# Editing a nanobody against archaeal Gar1

The target was Gar1, a protein of the archaeal H/ACA RNA-protein complex: MLLFKSMGLLGKVLHLSKSGNIIVSSSKIRKLPRTGAKTFDSDRNTVGKISEVFGPVSSPYISVKPVKKDNDTLLGKMVYV

The starting binder was a 124-residue nanobody: DVQLVESGGGLVQPGGSLRLSCAYSGSIYGLGVIDWYRQAPGKERELVAGISLNSNKPADSTNYADSVKGRFTISRDSAKNTVYLQMNSLKPEDTAVYYCNAVKFGYMDNDEYWGQGTQVTVSS

The two are predicted to dock like this:
Amino acid sequence: MLLFKSMGLLGKVLHLSKSGNIIVSSSKIRKLPRTGAKTFDSDRNTVGKISEVFGPVSSPYISVKPVKKDNDTLLGKMVYV
Amino acid sequence: DVQLVESGGGLVQPGGSLRLSCAYSGSIYGLGVIDWYRQAPGKERELVAGISLNSNKPADSTNYADSVKGRFTISRDSAKNTVYLQMNSLKPEDTAVYYCNAVKFGYMDNDEYWGQGTQVTVSS
Repeated sequence: MLLFKSMGLLGKVLHLSKSGNIIVSSSKIRKLPRTGAKTFDSDRNTVGKISEVFGPVSSPYISVKPVKKDNDTLLGKMVYV
Repeated sequence: DVQLVESGGGLVQPGGSLRLSCAYSGSIYGLGVIDWYRQAPGKERELVAGISLNSNKPADSTNYADSVKGRFTISRDSAKNTVYLQMNSLKPEDTAVYYCNAVKFGYMDNDEYWGQGTQVTVSS
């Protein structure tokens, strides 16, 4: 029997950028995620890869390059790594 | 530490079908997602389909690129440690090397593993 690990919460999707990237608002994460890490929704579906971490040091924003084009359904949803 | 072996590629005429397999083995504790990607000559590698290996839901969660919805089906056989991609109604645009990708979760990070790829050619 395999024991599967839980995903780590990155934060909530605030909006999409002009280029179509997903902008996630983090809250007090202890370990900053690395650029290039794969990201997921709550059902473990692949959302994309982290392209940039920016903004305030204590609560950075995370830009995710998505794997598909239409991501409006992710607005307000949680993203994981 | 995780090995992925793709099989099932080949040459097929337009409208035909193929079934790809991705057998996973090794240190598979924490393995939670299997995706299929493809890469056509001169193009970037793109996600085709994905399946969750560990969800709190009764059935696996699956997702598909718009270009393959209704034609491709991802599934798994956990007893065989294998994920399948059933490809129906194949088109020349589906010609690519298909790669299996596995994700193993850790603390606020994850590791990706890739197979060697299997060639699919759709041609008259």

Numbering is sequential along each chain, with no antibody scheme. All structures and effects on binding described here were computed, not measured at the bench.

The site spanned Gar1 strands and loops, mixing hydrophobic surface with basic side chains. Target Lys38 was ringed by binder Asp35, Tyr37, Asn101, Val103 and Glu112. Binder Val33 and Phe105 lay against target Phe40 and Arg44, while binder Tyr29 covered target Leu3 and Lys5.

## Round 1: p.Tyr29Asn, p.Val33Arg, p.Phe105Tyr

The prediction for p.Tyr29Asn, p.Val33Arg and p.Phe105Tyr was much weaker binding than the starting design, which remained the current lead. No reliable pose emerged. Removing the ring from target Leu3, placing a positive charge by target Arg44, or adding a hydroxyl near target Met7 could each have hurt.

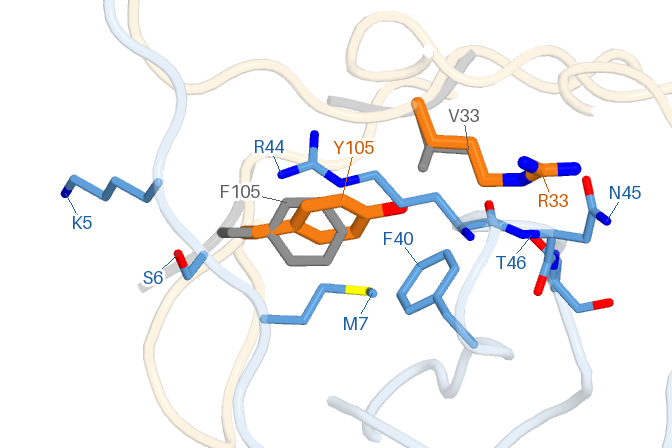
Edits p.Phe105Tyr and p.Val33Arg overlaid on the starting pose, with old side chains gray, new ones orange, and target residues including Met7, Phe40 and Arg44 blue. These views use one predicted model apiece and draw its polar contacts as dashes; the text goes by what most predictions agree on, which may be fewer bonds.

## Round 2: p.Ser52Arg, p.Asn54His

Given p.Ser52Arg and p.Asn54His, the variant was expected to bind about as well as the current lead, and was not kept. Both CDR2 positions had rested against target Arg44 and now hydrogen-bonded to it, Arg52 to its backbone. Lost framework contacts with target Asn45 and Val67 may have offset that gain.

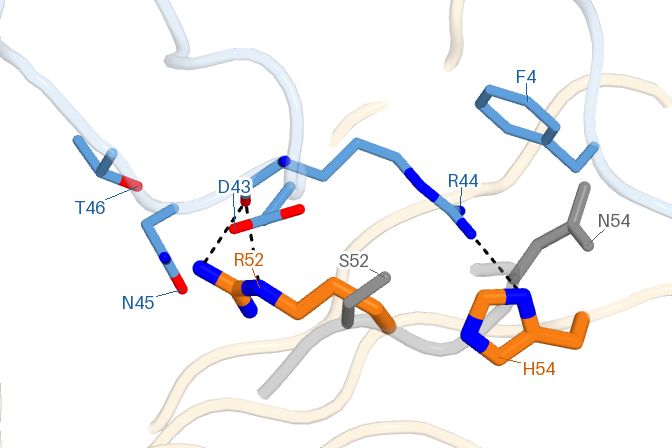
Edits p.Ser52Arg and p.Asn54His with target Asp43, Arg44 and Asn45.

## Round 3: p.Ile28Tyr, p.Phe105Arg

Together, p.Ile28Tyr and p.Phe105Arg were a predicted downgrade to binding, and were dropped. Binder position 28 went from no stable contact to grazing target Met1. Binder Arg105 hydrogen-bonded to the backbone of target Ser6 and Val81, but gave up the ring's packing against target Met7 and brought like charge near target Arg44, probably a poor trade.

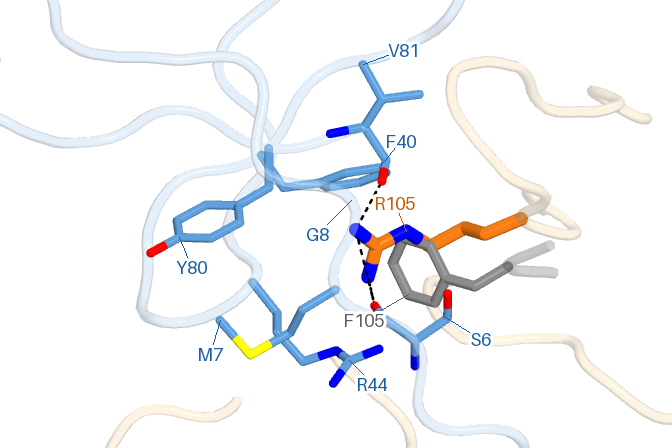
Edit p.Phe105Arg with target Ser6, Phe40, Arg44 and Val81.

## Round 4: p.Leu31Tyr, p.Asp35Asn, p.Gly106Ala

With p.Leu31Tyr, p.Asp35Asn and p.Gly106Ala, computed affinity declined steeply, and the lead stood. The variant could not be placed confidently. Binder Leu31 and Gly106 had only brushed Gar1, so suspicion falls on neutralising Asp35, a salt-bridge partner of target Lys38, although crowding from the other edits is possible.

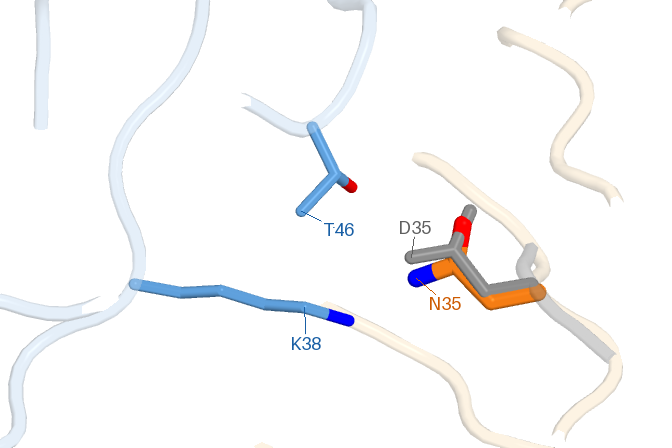
Edit p.Asp35Asn overlaid on the lead's pose, with target Lys38 and Thr46.

## Round 5: p.Asn54Pro, p.Asn101Arg

Modelling p.Asn54Pro and p.Asn101Arg gave severely impaired binding and no dependable pose, so neither was kept. Binder Asn101 had hydrogen-bonded to target Lys38, which an arginine would be likely to repel. Proline may also have distorted CDR2 where it met target Arg44.

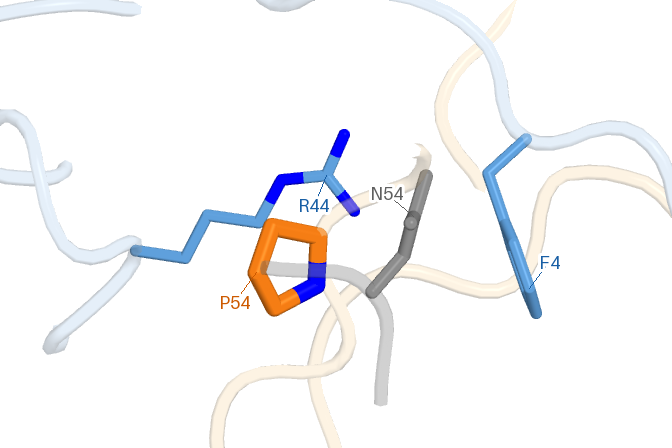
Edit p.Asn54Pro overlaid on the lead's pose, with target Phe4 and Arg44.

## Round 6: p.Ser52Gly, p.Asp111Tyr

Given p.Ser52Gly and p.Asp111Tyr, the variant was expected to surpass the current lead in binding, and replaced it. Binder Gly52 only skimmed target Arg44, where serine had packed, and binder position 111 made no lasting contact before or after. Binder Asp109 gained a salt bridge to target Lys31 as binder Tyr107 let go of that residue. These contacts do not clearly explain the gain.

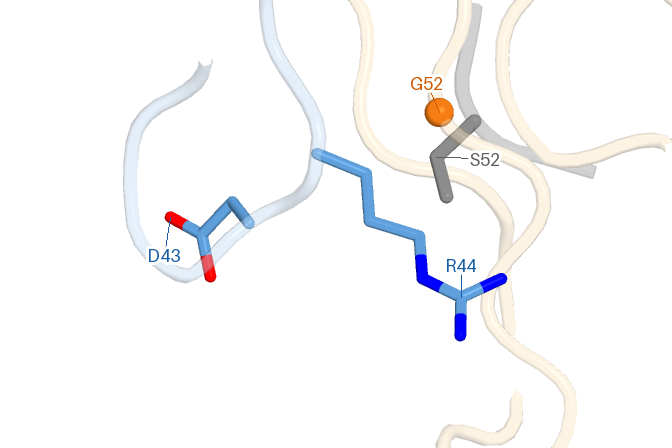
Edit p.Ser52Gly with target Asp43 and Arg44.

## Round 7: p.Leu31Ile, p.Val103Ser, p.Met108Phe

The combination of p.Leu31Ile, p.Val103Ser and p.Met108Phe was a predicted upgrade to binding, and became the current lead. In the previous lead, binder Met108 had merely grazed target Arg30. Phenylalanine settled against target Gly8, Leu10, Ile29, Lys31, Pro33 and Val81, a largely nonpolar patch suited to a broad, rigid ring.

Binder Ser103 stayed against target Phe40 and exchanged valine's packing on target Lys38 for a hydrogen bond. Binder position 31 remained off the interface. Both CDR3 edits are plausible contributors, but neither was tested alone.

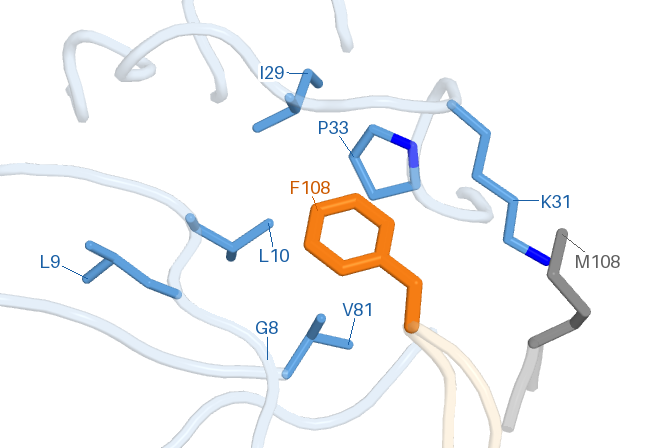
Edit p.Met108Phe, with the earlier binder overlaid on the new pose, among target Leu10, Ile29, Pro33 and Val81.

## Round 8: p.Gly52Trp, p.Asn101Ser

For p.Gly52Trp with p.Asn101Ser, modelled affinity declined, and the lead was unchanged. Tryptophan reached target Phe4, Met7, Phe40 and Arg44, far more surface than glycine had. However, the shorter binder Ser101 lost the hydrogen bond to target Lys38, and the pose shifted, breaking binder Asp35's bond to target Thr46. The added packing apparently did not repay those losses.

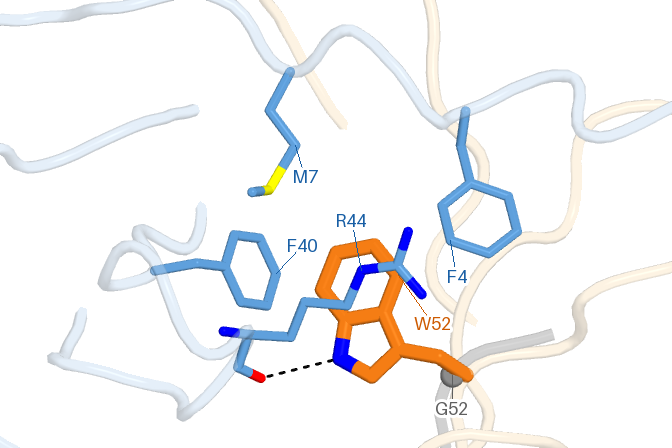
Edit p.Gly52Trp, with the earlier binder overlaid on the new pose, beside target Phe4, Met7, Phe40 and Arg44.

## Round 9: p.Phe105Leu, p.Asn110Leu

The prediction for p.Phe105Leu and p.Asn110Leu was greatly impaired binding, and both were discarded. Binder Leu105 still met target Met7, Phe40 and Arg44, but lacked the ring's reach to target Lys5 and Ser6. Binder Leu110 offered only packing where asparagine had hydrogen-bonded to target Arg34 and the Lys38 backbone. Hydrophobicity seems to have been no substitute for shape and polar pairing.

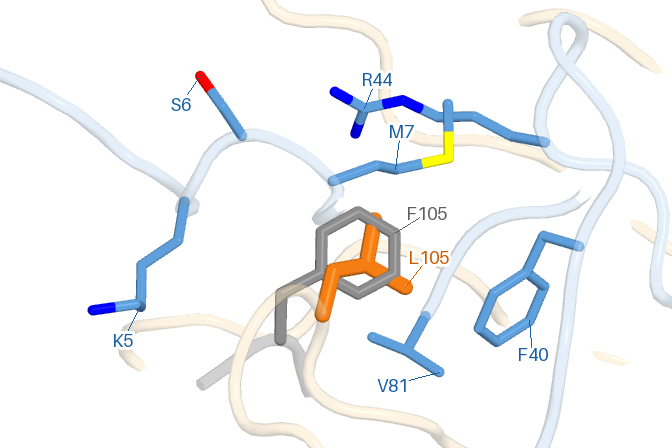
Edit p.Phe105Leu with target Lys5, Ser6, Met7 and Phe40.

## Round 10: p.Ile28Ser, p.Asn54Thr

With p.Ile28Ser and p.Asn54Thr, binding was expected to roughly equal that of the current lead, which stayed. Binder position 28 had no stable contact either way, and threonine, like asparagine, only brushed target Arg44. Both positions looked peripheral.

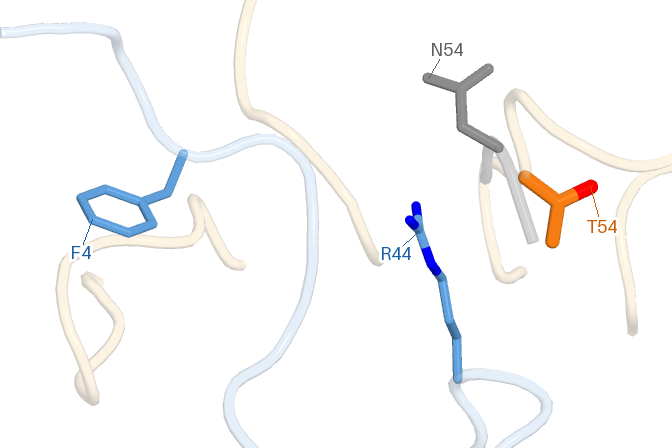
Edit p.Asn54Thr with target Phe4 and Arg44.

## Round 11: p.Ser103Asn, p.Glu112Asp

Pairing p.Ser103Asn with p.Glu112Asp was a large computed downgrade to binding, and was rejected. Binder Ser103 had hydrogen-bonded to target Lys38, and binder Glu112 had formed a salt bridge with target Lys49. Neither replacement held a contact, and in the shifted pose binder Asp35 also lost its salt bridge. Asparagine may have been too bulky, or aspartate too short.

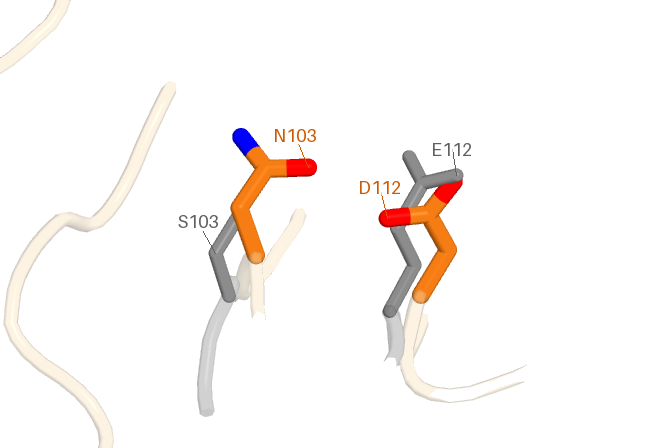
Close-up of binder edits p.Ser103Asn and p.Glu112Asp.

## Round 12: p.Gly52Thr, p.Ser103Trp, p.Phe105Tyr

For p.Gly52Thr, p.Ser103Trp and p.Phe105Tyr, predicted affinity fell sharply, leaving the lead in place. Without a trustworthy pose the cause is uncertain, but tryptophan probably could not fit serine's space by target Lys38 and Phe40. Binder Tyr105 had also appeared in round 1, likewise alongside other edits.

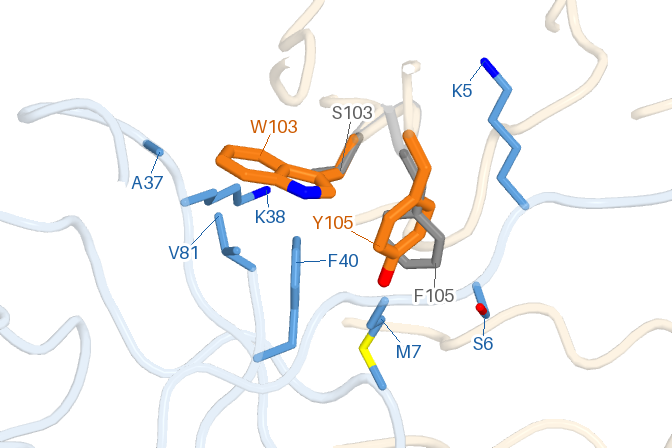
Edits p.Phe105Tyr and p.Ser103Trp overlaid on the lead's pose, with target Met7, Lys38 and Phe40.

## Round 13: p.Tyr29Asp, p.Val33Ile, p.Tyr111Asp

Modelling p.Tyr29Asp, p.Val33Ile and p.Tyr111Asp gave much poorer binding, and none was retained. Binder Tyr29 had covered target Leu2, Leu3 and Lys5 and hydrogen-bonded to that segment's backbone, whereas aspartate hardly reached it. Binder Ile33 preserved valine's contacts, and Asp111 only grazed target Arg34. Losing the ring at position 29 is the most visible explanation, though the other edits may have contributed.

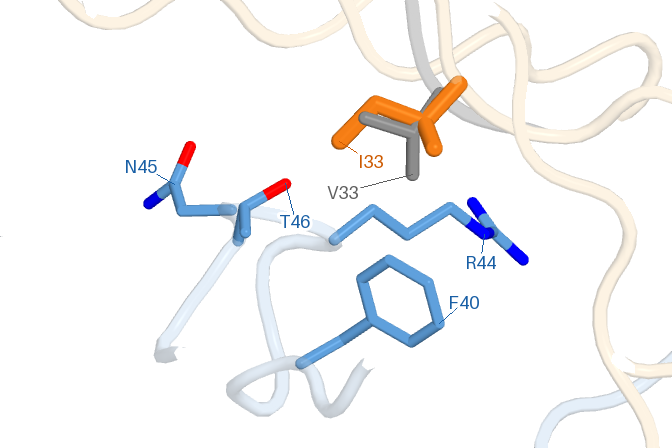
Edit p.Val33Ile with target Phe40 and Arg44.

## Round 14: p.Val33Leu, p.Ser55Met

Given p.Val33Leu and p.Ser55Met, binding was expected to fall far short of the current lead's, and the variant was set aside with its pose unresolved. Binder Ser55 had made no persistent contact, so leucine perhaps fitted badly in valine's place against target Phe40 and Arg44.

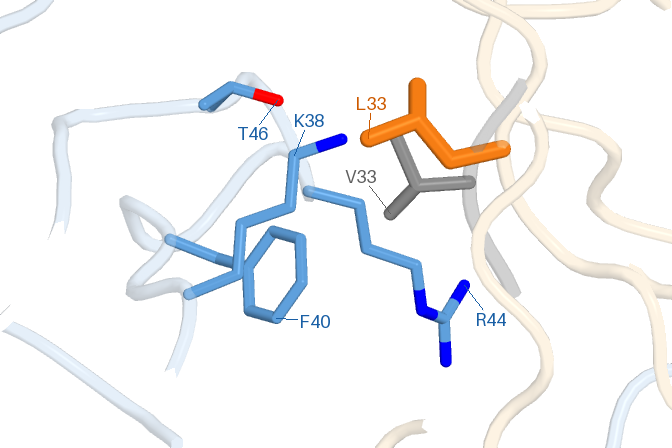
Edit p.Val33Leu with target Lys38, Phe40 and Arg44.

## Round 15: p.Gly52Tyr, p.Asn110Tyr

Together, p.Gly52Tyr and p.Asn110Tyr were a major predicted downgrade to binding, and were not carried forward. No convincing pose was found. Replacing binder Asn110 presumably removed its bond to the target Lys38 backbone, and a ring in glycine's place may have crowded target Arg44.

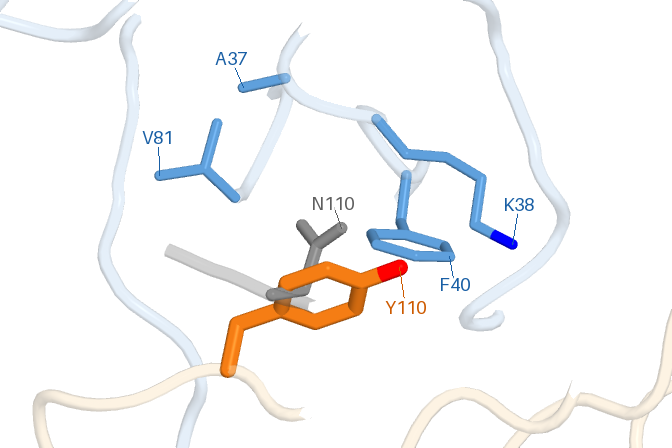
Edit p.Asn110Tyr with target Ala37, Lys38 and Phe40.

## Round 16: p.Tyr29Glu, p.Asp35Leu

With p.Tyr29Glu and p.Asp35Leu, computed affinity dropped heavily, and the lead held. The pose was uncertain, but both edits looked chemically mismatched: an acid replaced the ring on target Leu2 and Leu3, and a hydrocarbon replaced the acid paired with target Lys38 and Thr46.

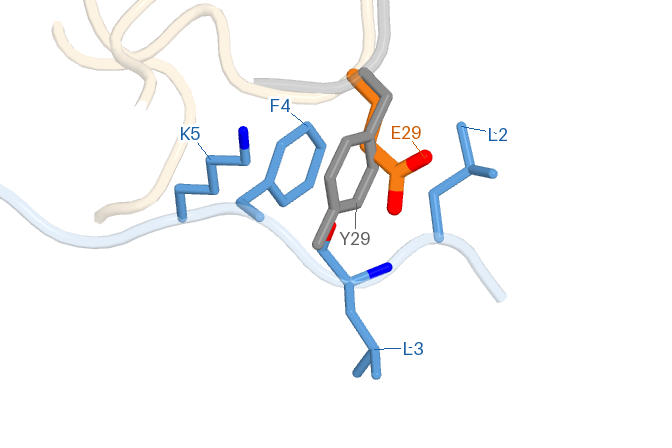
Edit p.Tyr29Glu overlaid on the lead's pose, with target Leu2, Leu3 and Lys5.

## The resulting design and what Gar1 wants

The best design came from round 7. It carried p.Leu31Ile, p.Ser52Gly, p.Val103Ser, p.Met108Phe and p.Asp111Tyr, and was predicted to bind far better than the start, with a confidently modelled interface.

Its sequence was: DVQLVESGGGLVQPGGSLRLSCAYSGSIYGIGVIDWYRQAPGKERELVAGIGLNSNKPADSTNYADSVKGRFTISRDSAKNTVYLQMNSLKPEDTAVYYCNASKFGYFDNYEYWGQGTQVTVSS

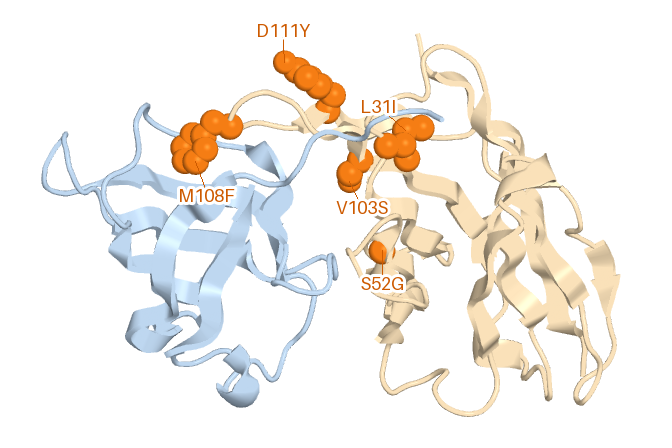
The final complex, with Gar1 pale blue, the nanobody pale orange, and side chains that differ from the start as orange spheres.

Because edits always came in groups, individual preferences are inferred. The predictions favor aromatic rings at three binder positions: Tyr29 on the target's N-terminal leucines, Phe105 against target Met7 and Phe40, and Phe108 in the patch around target Leu10 and Pro33. Around target Lys38, they favor acidic or compact polar partners, namely binder Asp35, Asn101, Ser103 and Asn110, with binder Glu112 long enough to reach target Lys49. Near target Arg44, they favor keeping binder Val33 and Gly52.

The predictions argue against adding bulk at binder positions 33 and 103, neutralising Asp35, trading Tyr29 for a smaller polar or acidic residue, or placing arginine at 33, 101 or 105 against this basic surface.